Designing a minibinder against a Desulfobulbales acylphosphatase

A phenylalanine at the end of a loop, just ahead of a helix rich in charged side chains, is the landmark of this site on an acylphosphatase from Desulfobulbales. An 88-residue minibinder meets the site with its first and third helices.

Target sequence: MSAQRMRALVHGQVQGVFFREHTRRQAHALDLRGWVRNRPDGTVETVFEGTPQSVSRMSSWLWLGSPMARVLRVETNEEVIGDLLPSGFEIRF

Starting binder: SNFKGMSPEEYLRRVKELEKYVMKLFNKVEDSEDGLEKIKLLKEAIDITEVIIEVLKERGKEEEAKGYEGSLKFAKKMLKEEEAEEAQ

Predicted starting complex, target first:
């Protein structure tokens, strides 16, 4: 299985706009596992793992986000798959 | 509480205050694992979002209102989901 894991940091007006909940629903639709959280600096951080196609689609979607979101920048970094992620996709603190 | 007769500067300040408050409510919904708490928060957020949309449209800011309309639709969907879960 050629799984890929990506970490993204989303900048802009992205907290308090249902960004995390939309991310969770998008991840379920794409069969991705991982998590999403608000960071204290106002960014949203997410780790998502699945097929390269699903990872690419999520990475593109993060530039849009939720209806109220105003995404200014998405930083992505591919990660080496080491520790197992939980099954499913969750909102984290 | 009426936005009629407000100067443009006071109108903007009041809309931003409502926006900040509804954004706090949305965060609390996302942070909560308690269905009854989510229902209460969602109902309040829906009410405030509807006020924001009404004010924006009255002032001809229809493009700005579209983001709030999308979030309103989503919040109403979440509320129905939470109410159905609590009825089980």
């Amino acid at each position: 299985m050629s799984a890929q894991r990506m970490r993204a940091l989303v900048h802009g007006q992205v907290q308090g706009v249902f960004f995390r909940e939309h991310t969770r629903r998008q991840a379920h639709a794409l069969d991705l596992r991982g998590w999403v959280r608000n960071r204290p600096d106002g960014t949203v951080e997410t780790v998502f793992e699945g097929t390269p196609q699903s990872v690419s689609r999520m990475s593109s979607w993060l530039w849009l986000g939720s209806p109220m979101a105003r995404v200014l920048r998405v930083e992505t970094n591919e990660e080496v798959i080491g520790d197992l992620l939980p099954s499913g996709f969750e909102i984290r603190f | 509480s009426n936005f009629k007769g407000m100067s443009p500067e006071e109108y903007l300040r009041r809309v931003k205050e409502l926006e900040k408050y509804v954004m706090k409510l949305f965060n609390k919904v996302e942070d909560s694992e308690d269905g009854l708490e989510k229902i209460k928060l969602l109902k309040e957020a829906i009410d405030i979002t509807e006020v924001i949309i009404e004010v924006l449209k009255e002032r001809g800011k229809e493009e700005e209102a579209k983001g709030y309309e999308g979030s309103l639709k989503f919040a109403k969907k979440m509320l129905k989901e939470e109410e159905a879960e609590e009825a089980q």

Every structure and binding outcome here comes from computation, and nothing has been measured. The landmark is the target's Phe18, with Gly16 in the same loop, Arg20, Glu21, His22 and Arg25 on the following helix, and Met68 on another loop. All replacements are in the binder. Each variant is compared with its parent, the best design up to that point.

1. Q: What does Y68I, in helix 3, do? A: It is predicted to be tolerated, and the parent stays. The binder's Tyr68 rests against the target's Met68, whereas the smaller isoleucine only grazes it. Full contact from this ring appears to be dispensable.

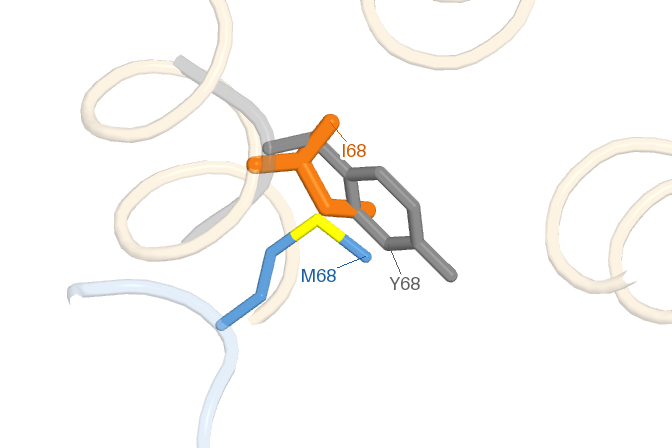
Y68I beside target Met68, with the old side chain gray, the new one orange and target residues blue, as in all the close-ups. Throughout, dashed lines are the polar contacts of just the one model drawn; a bond that most other predictions lack is treated as absent in the text.

2. Q: How does F74E, in helix 3, fare? A: The modelled interface deteriorates sharply, so the parent is kept. The binder's Phe74 lies against the target's Phe18, Glu21, His22 and Arg25. Glutamate keeps the Phe18 contact and hydrogen-bonds to His22, but lets go of the other two. Elsewhere, binder Met23, Glu30 and Tyr68 lose contact with target Gly16, Glu21 and Met68, respectively. A small charged group is probably a poor substitute for a broad nonpolar ring here.

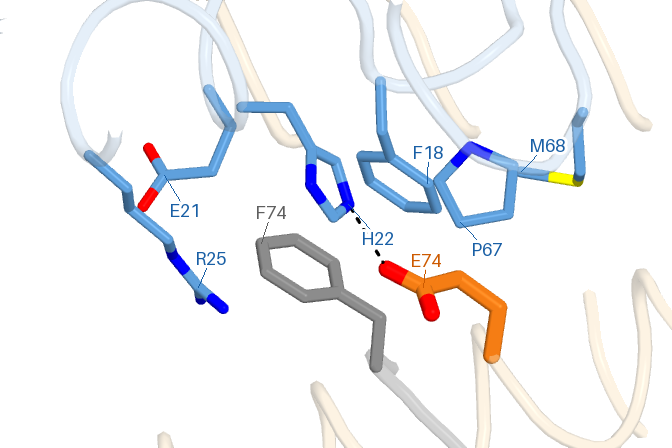
F74E with target Phe18, Glu21, His22, Arg25, Pro67 and Met68.

3. Q: What happens when V29I in helix 1 accompanies F74Q? A: The variant ranks lower and is set aside. Isoleucine touches the target's Phe18 as valine does. Glutamine reaches target Phe18, His22 and Arg25 but not Glu21, while binder Ala75 gains contact with Phe18. Losing the ring is a plausible cause, although the two replacements cannot be separated.

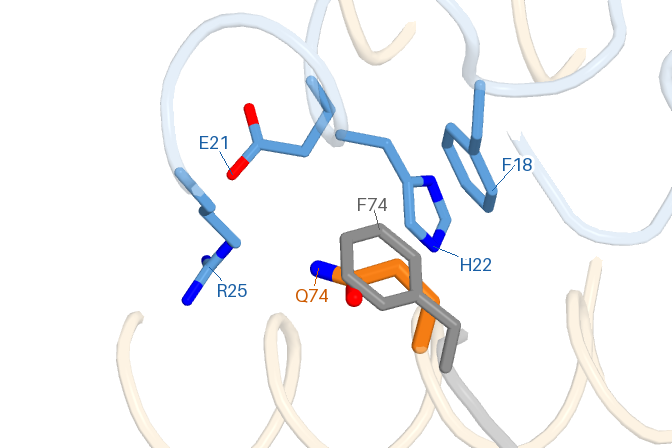
F74Q with target Phe18, Glu21, His22 and Arg25.

4. Q: What follows from F74Y with K77I, both in helix 3? A: The pair is predicted to be severely damaging and is dropped. Tyrosine keeps the phenylalanine's contacts and adds a hydrogen bond to the target's Glu21. Isoleucine removes the positive charge of binder Lys77 from beside target Arg25 and makes no steady contact itself. Both changes look harmless, but the salt bridge from binder Glu81 to Arg25 disappears. The contacts do not settle which replacement is responsible.

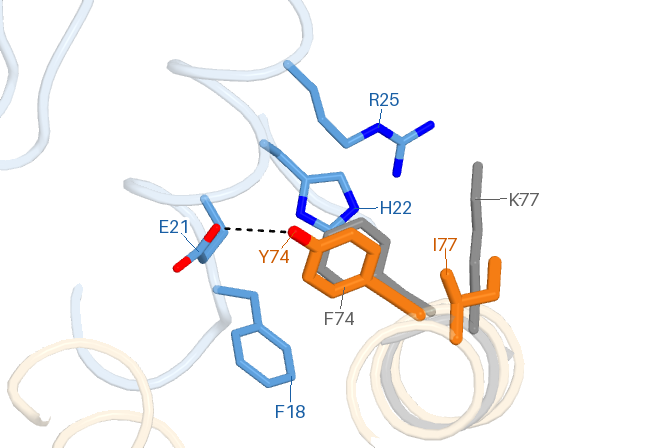
F74Y and K77I with target Phe18, Glu21, His22 and Arg25.

5. Q: Where does N27T in helix 1, combined with F74V, rank? A: Far below the parent, which stays. The binder's Asn27 hydrogen-bonds to the backbone of target Gly16 and to Arg20 and Asn38; threonine merely brushes Gly16 and Arg20. Valine at 74 no longer reaches target Glu21. Binder Phe26 also loses target Gly16, and binder Glu30 stops nestling against Glu21. Both helices give up contacts, so either replacement could explain the fall.

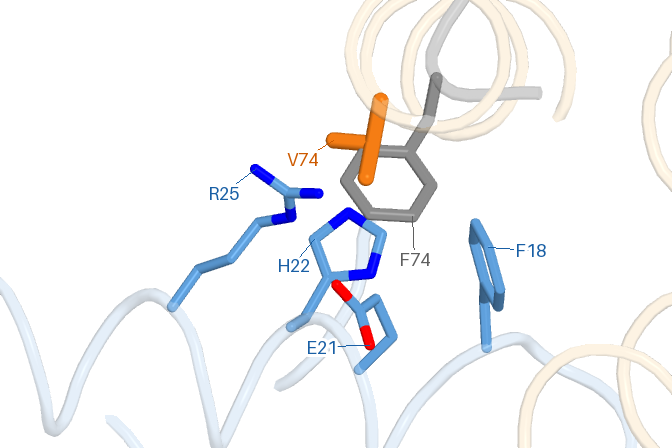
F74V with target Phe18, Glu21, His22 and Arg25.

6. Q: What is the effect of G67P, in helix 3? A: The modelled interface improves, and this variant becomes the parent. The binder's Gly67 hardly reaches the target's Pro67 and Met68, whereas the new proline sits against Met68. Proline often disrupts helices, but here its ring may supply useful nonpolar surface, or restrain a backbone that glycine leaves flexible.

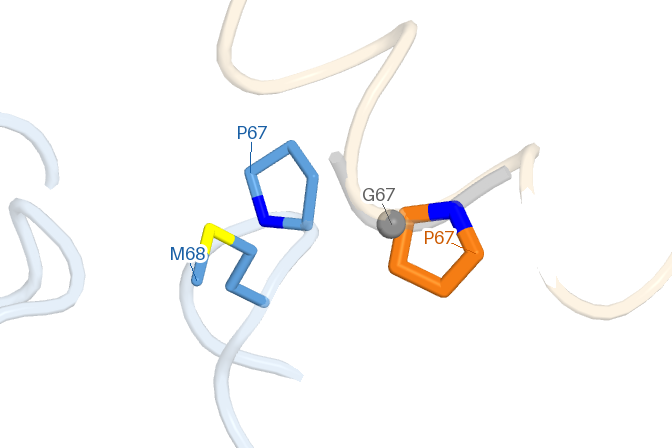
G67P with target Pro67 and Met68.

7. Q: How does E30D in helix 1 fare together with P67F? A: It ranks much lower, and the parent is retained. The binder's Glu30 lies against target Phe18, Arg20 and Glu21, hydrogen-bonds to the backbone of the last two, and forms a salt bridge with Arg20. Aspartate, one carbon shorter, keeps the bridge but loses the backbone bonds and puts its negative charge near Glu21. Phenylalanine at 67 touches target Met68 and Arg70, and binder Ala75 gains target Phe18. The lost hydrogen bonds are the likelier cause, though neither replacement is tested alone.

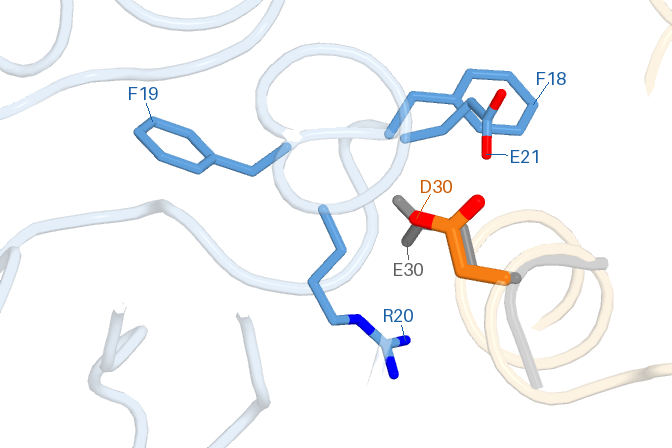
E30D with target Phe18, Phe19, Arg20 and Glu21.

8. Q: What comes of M6L, in a loop near the binder's N-terminus? A: The ranking is essentially unchanged, and so is the parent. Neither methionine nor leucine makes steady contact with the target, as fits a neutral exchange of similar nonpolar residues away from the interface.

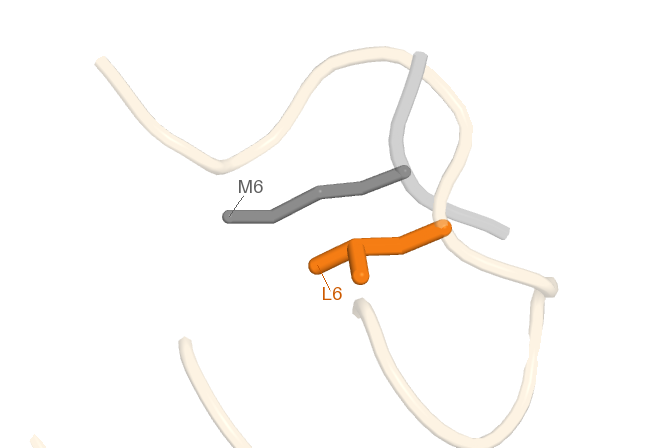
M6L, with no target residue near enough to be drawn.

9. Q: What do N27Q in helix 1 and A75K in helix 3 do together? A: They are predicted to be highly damaging and are not kept. In the parent, binder Asn27 hydrogen-bonds to target Gly16, Arg20 and Asn38, while binder Ala75 just skims target Phe18. The variant cannot be placed reliably on the target, so its contacts are unknown. Glutamine may be too long for the hydrogen-bond network, or lysine may crowd Phe18.

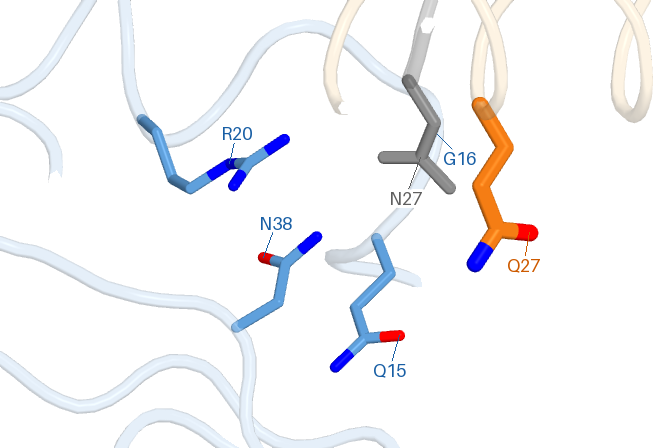
N27Q with target Gln15, Gly16, Arg20 and Asn38.

10. Q: How does E19L, in helix 1, compare with the parent? A: It ranks about level and is not adopted. The binder's Glu19 forms a salt bridge with the target's Arg70 in this parent. Leucine gives that up for a glancing contact with target Met68, which suggests that the bridge contributes little.

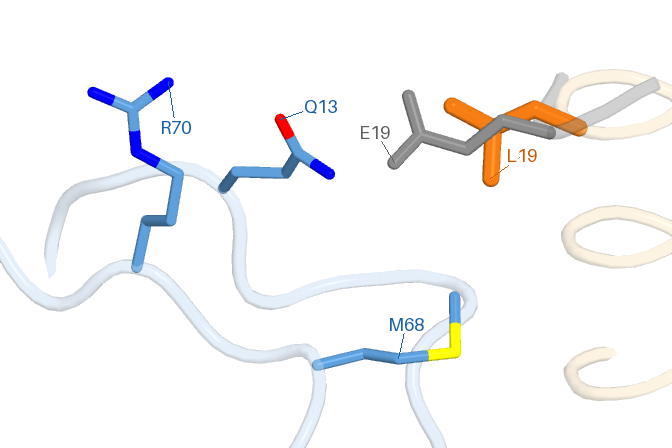
E19L with target Gln13, Met68 and Arg70.

11. Q: What results from F26N in helix 1 with D47S in helix 2? A: The pair is predicted to be advantageous, and both replacements join G67P in the new parent. The binder's Phe26 leans on target Gly16, Phe18 and Met68. Asparagine gives up Met68, keeps the other two and adds a hydrogen bond to the Gly16 backbone. Binder Ala75 also settles against Phe18. Position 47 has no steady target contact before or after. The new bond is an appealing explanation, since a small amide suits an exposed loop backbone, but D47S could contribute through the binder's own fold.

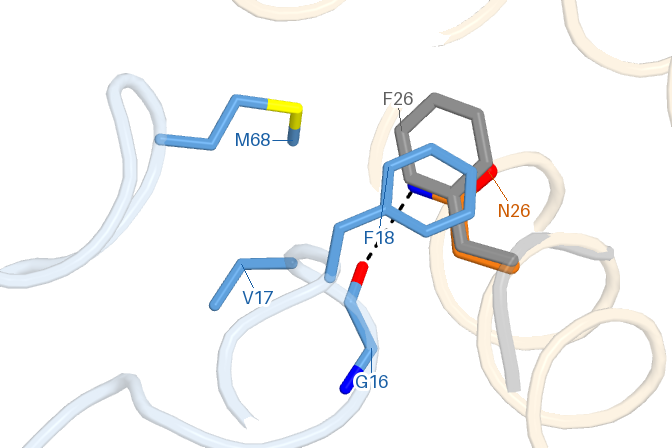
F26N with target Gly16, Val17, Phe18 and Met68.

12. Q: What does S71T, in helix 3, do? A: The modelled interface holds about steady, and the parent stays. Serine touches the target's Met68; threonine, with an extra methyl group, reaches Phe18 as well. Meanwhile binder Ala75 loses its contact with Phe18, so gain and loss may cancel.

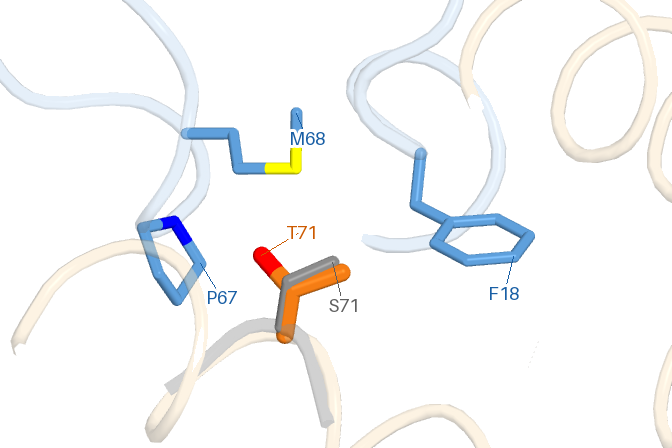
S71T with target Phe18, Pro67 and Met68.

13. Q: What happens when F74Y is paired with E81K, further along helix 3? A: The modelled interface deteriorates greatly, and neither is carried forward. Tyrosine covers the same target residues as phenylalanine. Lysine reverses the charge at 81, ending the salt bridge to target Arg25. Binder Asn27 also loses its hydrogen bond to target Arg20, and binder Ala75 its contact with Phe18. Both F74Y variants rank far lower, which casts suspicion on the hydroxyl, but both also carry another replacement and lose the Arg25 bridge.

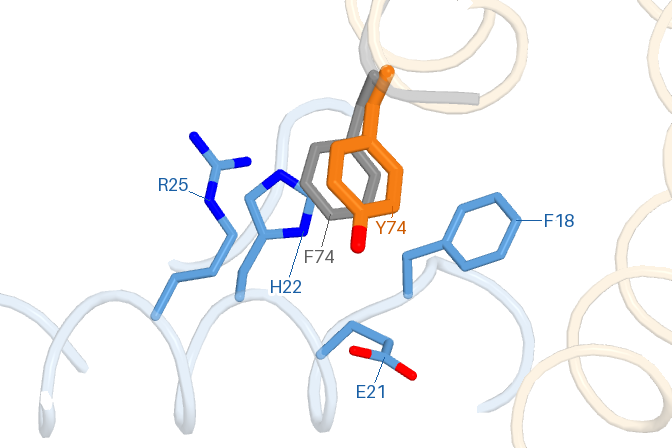
F74Y with target Phe18, Glu21, His22 and Arg25.

14. Q: Where does E30D rank when its partner is P67L? A: Far lower than the parent, which is kept. Aspartate again lacks the backbone hydrogen bonds to target Arg20 and Glu21 and sits near Glu21's like charge. This time the Arg20 salt bridge goes too. At binder position 67, proline and leucine alike only skim target Pro67 and Met68. The shortened acid is the common suspect in both E30D variants, although both also remove the binder's proline.

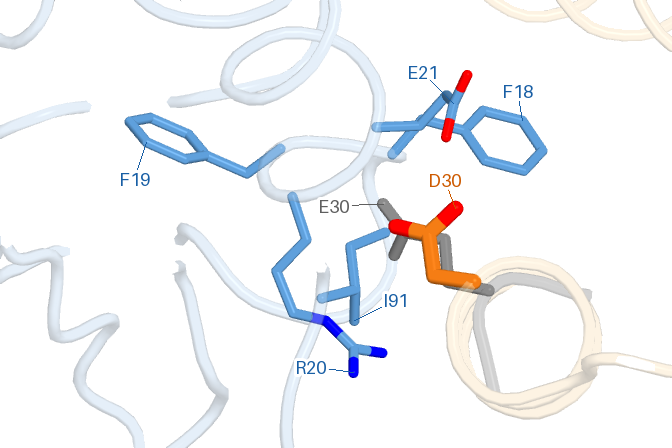
E30D with target Phe18, Phe19, Arg20, Glu21 and Ile91.

15. Q: How does E30W fare on its own? A: It is predicted to be strongly damaging and is discarded. Tryptophan spreads across target Arg20, Glu21, Arg24, Ile91 and Phe93 and hydrogen-bonds to Glu21. However, it gives up the Phe18 contact, the Arg20 salt bridge and glutamate's backbone bonds. Binder Asn27 loses its bond to Arg20, and binder Val29 loses Phe18. Added surface apparently cannot replace a carboxylate held against the backbone NH groups at the start of a helix.

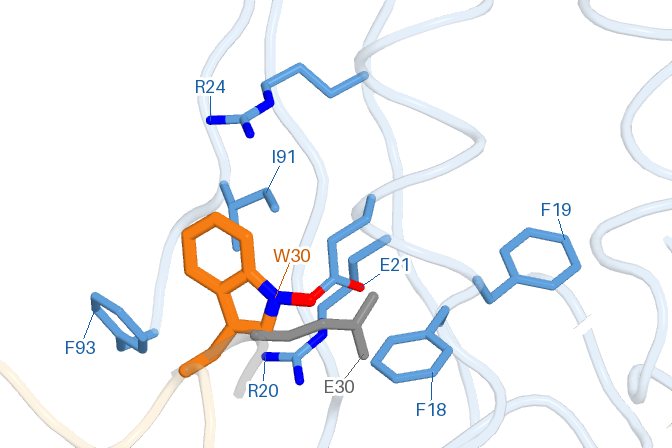
E30W with target Phe18, Phe19, Arg20, Glu21, Arg24, Ile91 and Phe93.

16. Q: What is the effect of E81Q? A: It is predicted to be tolerated, with no change of parent. The salt bridge to the target's Arg25 becomes a hydrogen bond to the same residue. A neutral acceptor seems sufficient, so the negative charge itself looks optional.

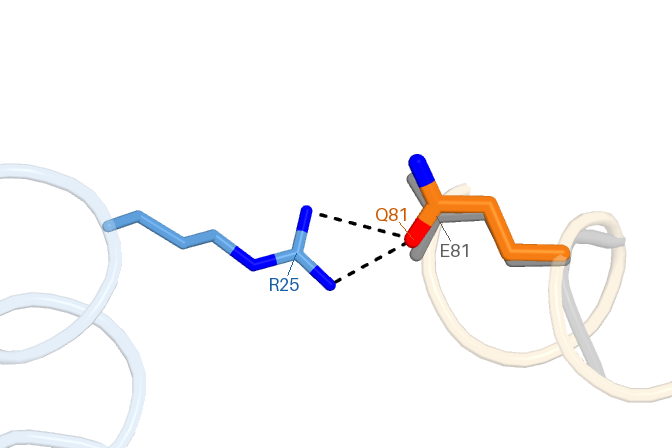
E81Q with target Arg25.

17. Q: What comes of Y11F in helix 1 with E33N in the following loop? A: The variant ranks much like the parent, which stays. Neither ring at binder position 11 has a steady target contact, and glutamate and asparagine at 33 both only graze the target's Phe93. The interface seems to ask little of either position.

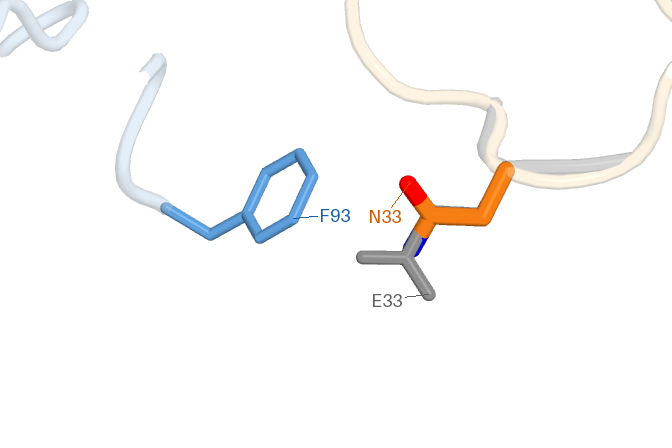
E33N with target Phe93.

18. Q: How do M23K in helix 1 and S71L in helix 3 fare together? A: The modelled interface deteriorates, and the pair is dropped. The binder's Met23 lies along target Gln13 and Gly16, while lysine keeps only Gly16. Leucine at 71 adds target Val17 and Phe18 to serine's Met68 contact. Yet binder Asn27 loses its bond to target Arg20, and binder Ala75 loses Phe18. The new charge or the bulkier leucine may shift the fit; the pairing leaves this open.

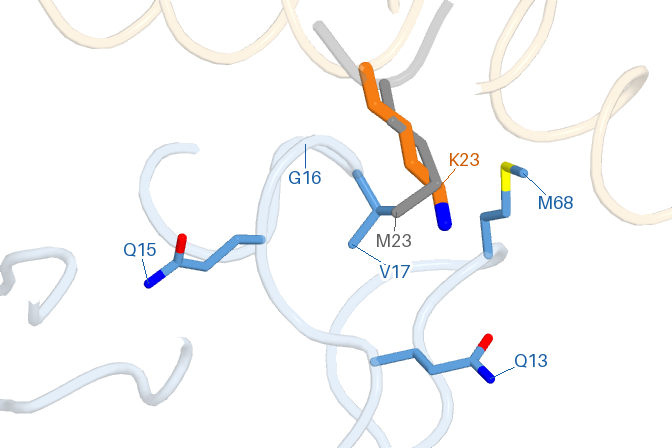
M23K with target Gln13, Gln15, Gly16, Val17 and Met68.

19. Q: What does E19V, in helix 1, do? A: It makes no appreciable difference to the ranking, and the parent stands. Here the binder's Glu19 only brushes target Gln13 and Met68, and valine makes no steady contact. As with leucine, the result suggests a peripheral position.

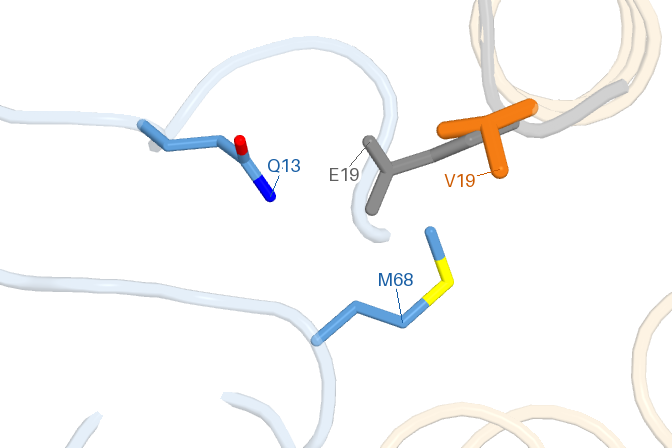
E19V with target Gln13 and Met68.

The best design overall is variant 11, carrying F26N, D47S and G67P. It ranks far above the starting binder, and its interface is predicted with confidence.

Final binder: SNFKGMSPEEYLRRVKELEKYVMKLNNKVEDSEDGLEKIKLLKEAISITEVIIEVLKERGKEEEAKPYEGSLKFAKKMLKEEEAEEAQ

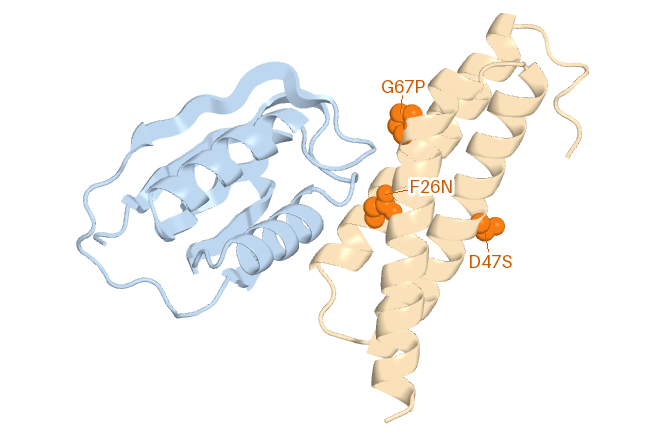
The whole final complex, with the target pale blue, the binder pale orange and side chains that differ from the start as orange spheres.

The predictions favor a binder that surrounds the target's Phe18 while hydrogen-bonding to the backbone on either side of it. On helix 1, they favor glutamate at 30, which reaches the backbone of target Arg20 and Glu21 and pairs with Arg20's charge, alongside binder Asp31. They also favor asparagine at 27 and 26 for the target's Gly16 backbone, though the evidence for each comes from paired replacements. Binder Met23 and Val29 add nonpolar contact with that loop.

On helix 3, the preferred residues are phenylalanine at 74, spanning target Phe18, Glu21, His22 and Arg25, and proline at 67, near target Met68. Binder Ala75 and Met78 complete the surroundings of Phe18. Serine or threonine suits position 71, and glutamate or glutamine at 81 can engage target Arg25. Binder positions 6, 11, 19, 33 and 68 accept the replacements tried.

The clearest things to avoid are tryptophan at 30 and glutamate at 74, each predicted to be very damaging alone. Paired replacements also argue against shortening Glu30, altering Asn27, putting even tyrosine at 74, or placing lysine at 23, 75 or 81. In these models, extra contacts do not pay when they come at the cost of the hydrogen bonds around the target's Arg20.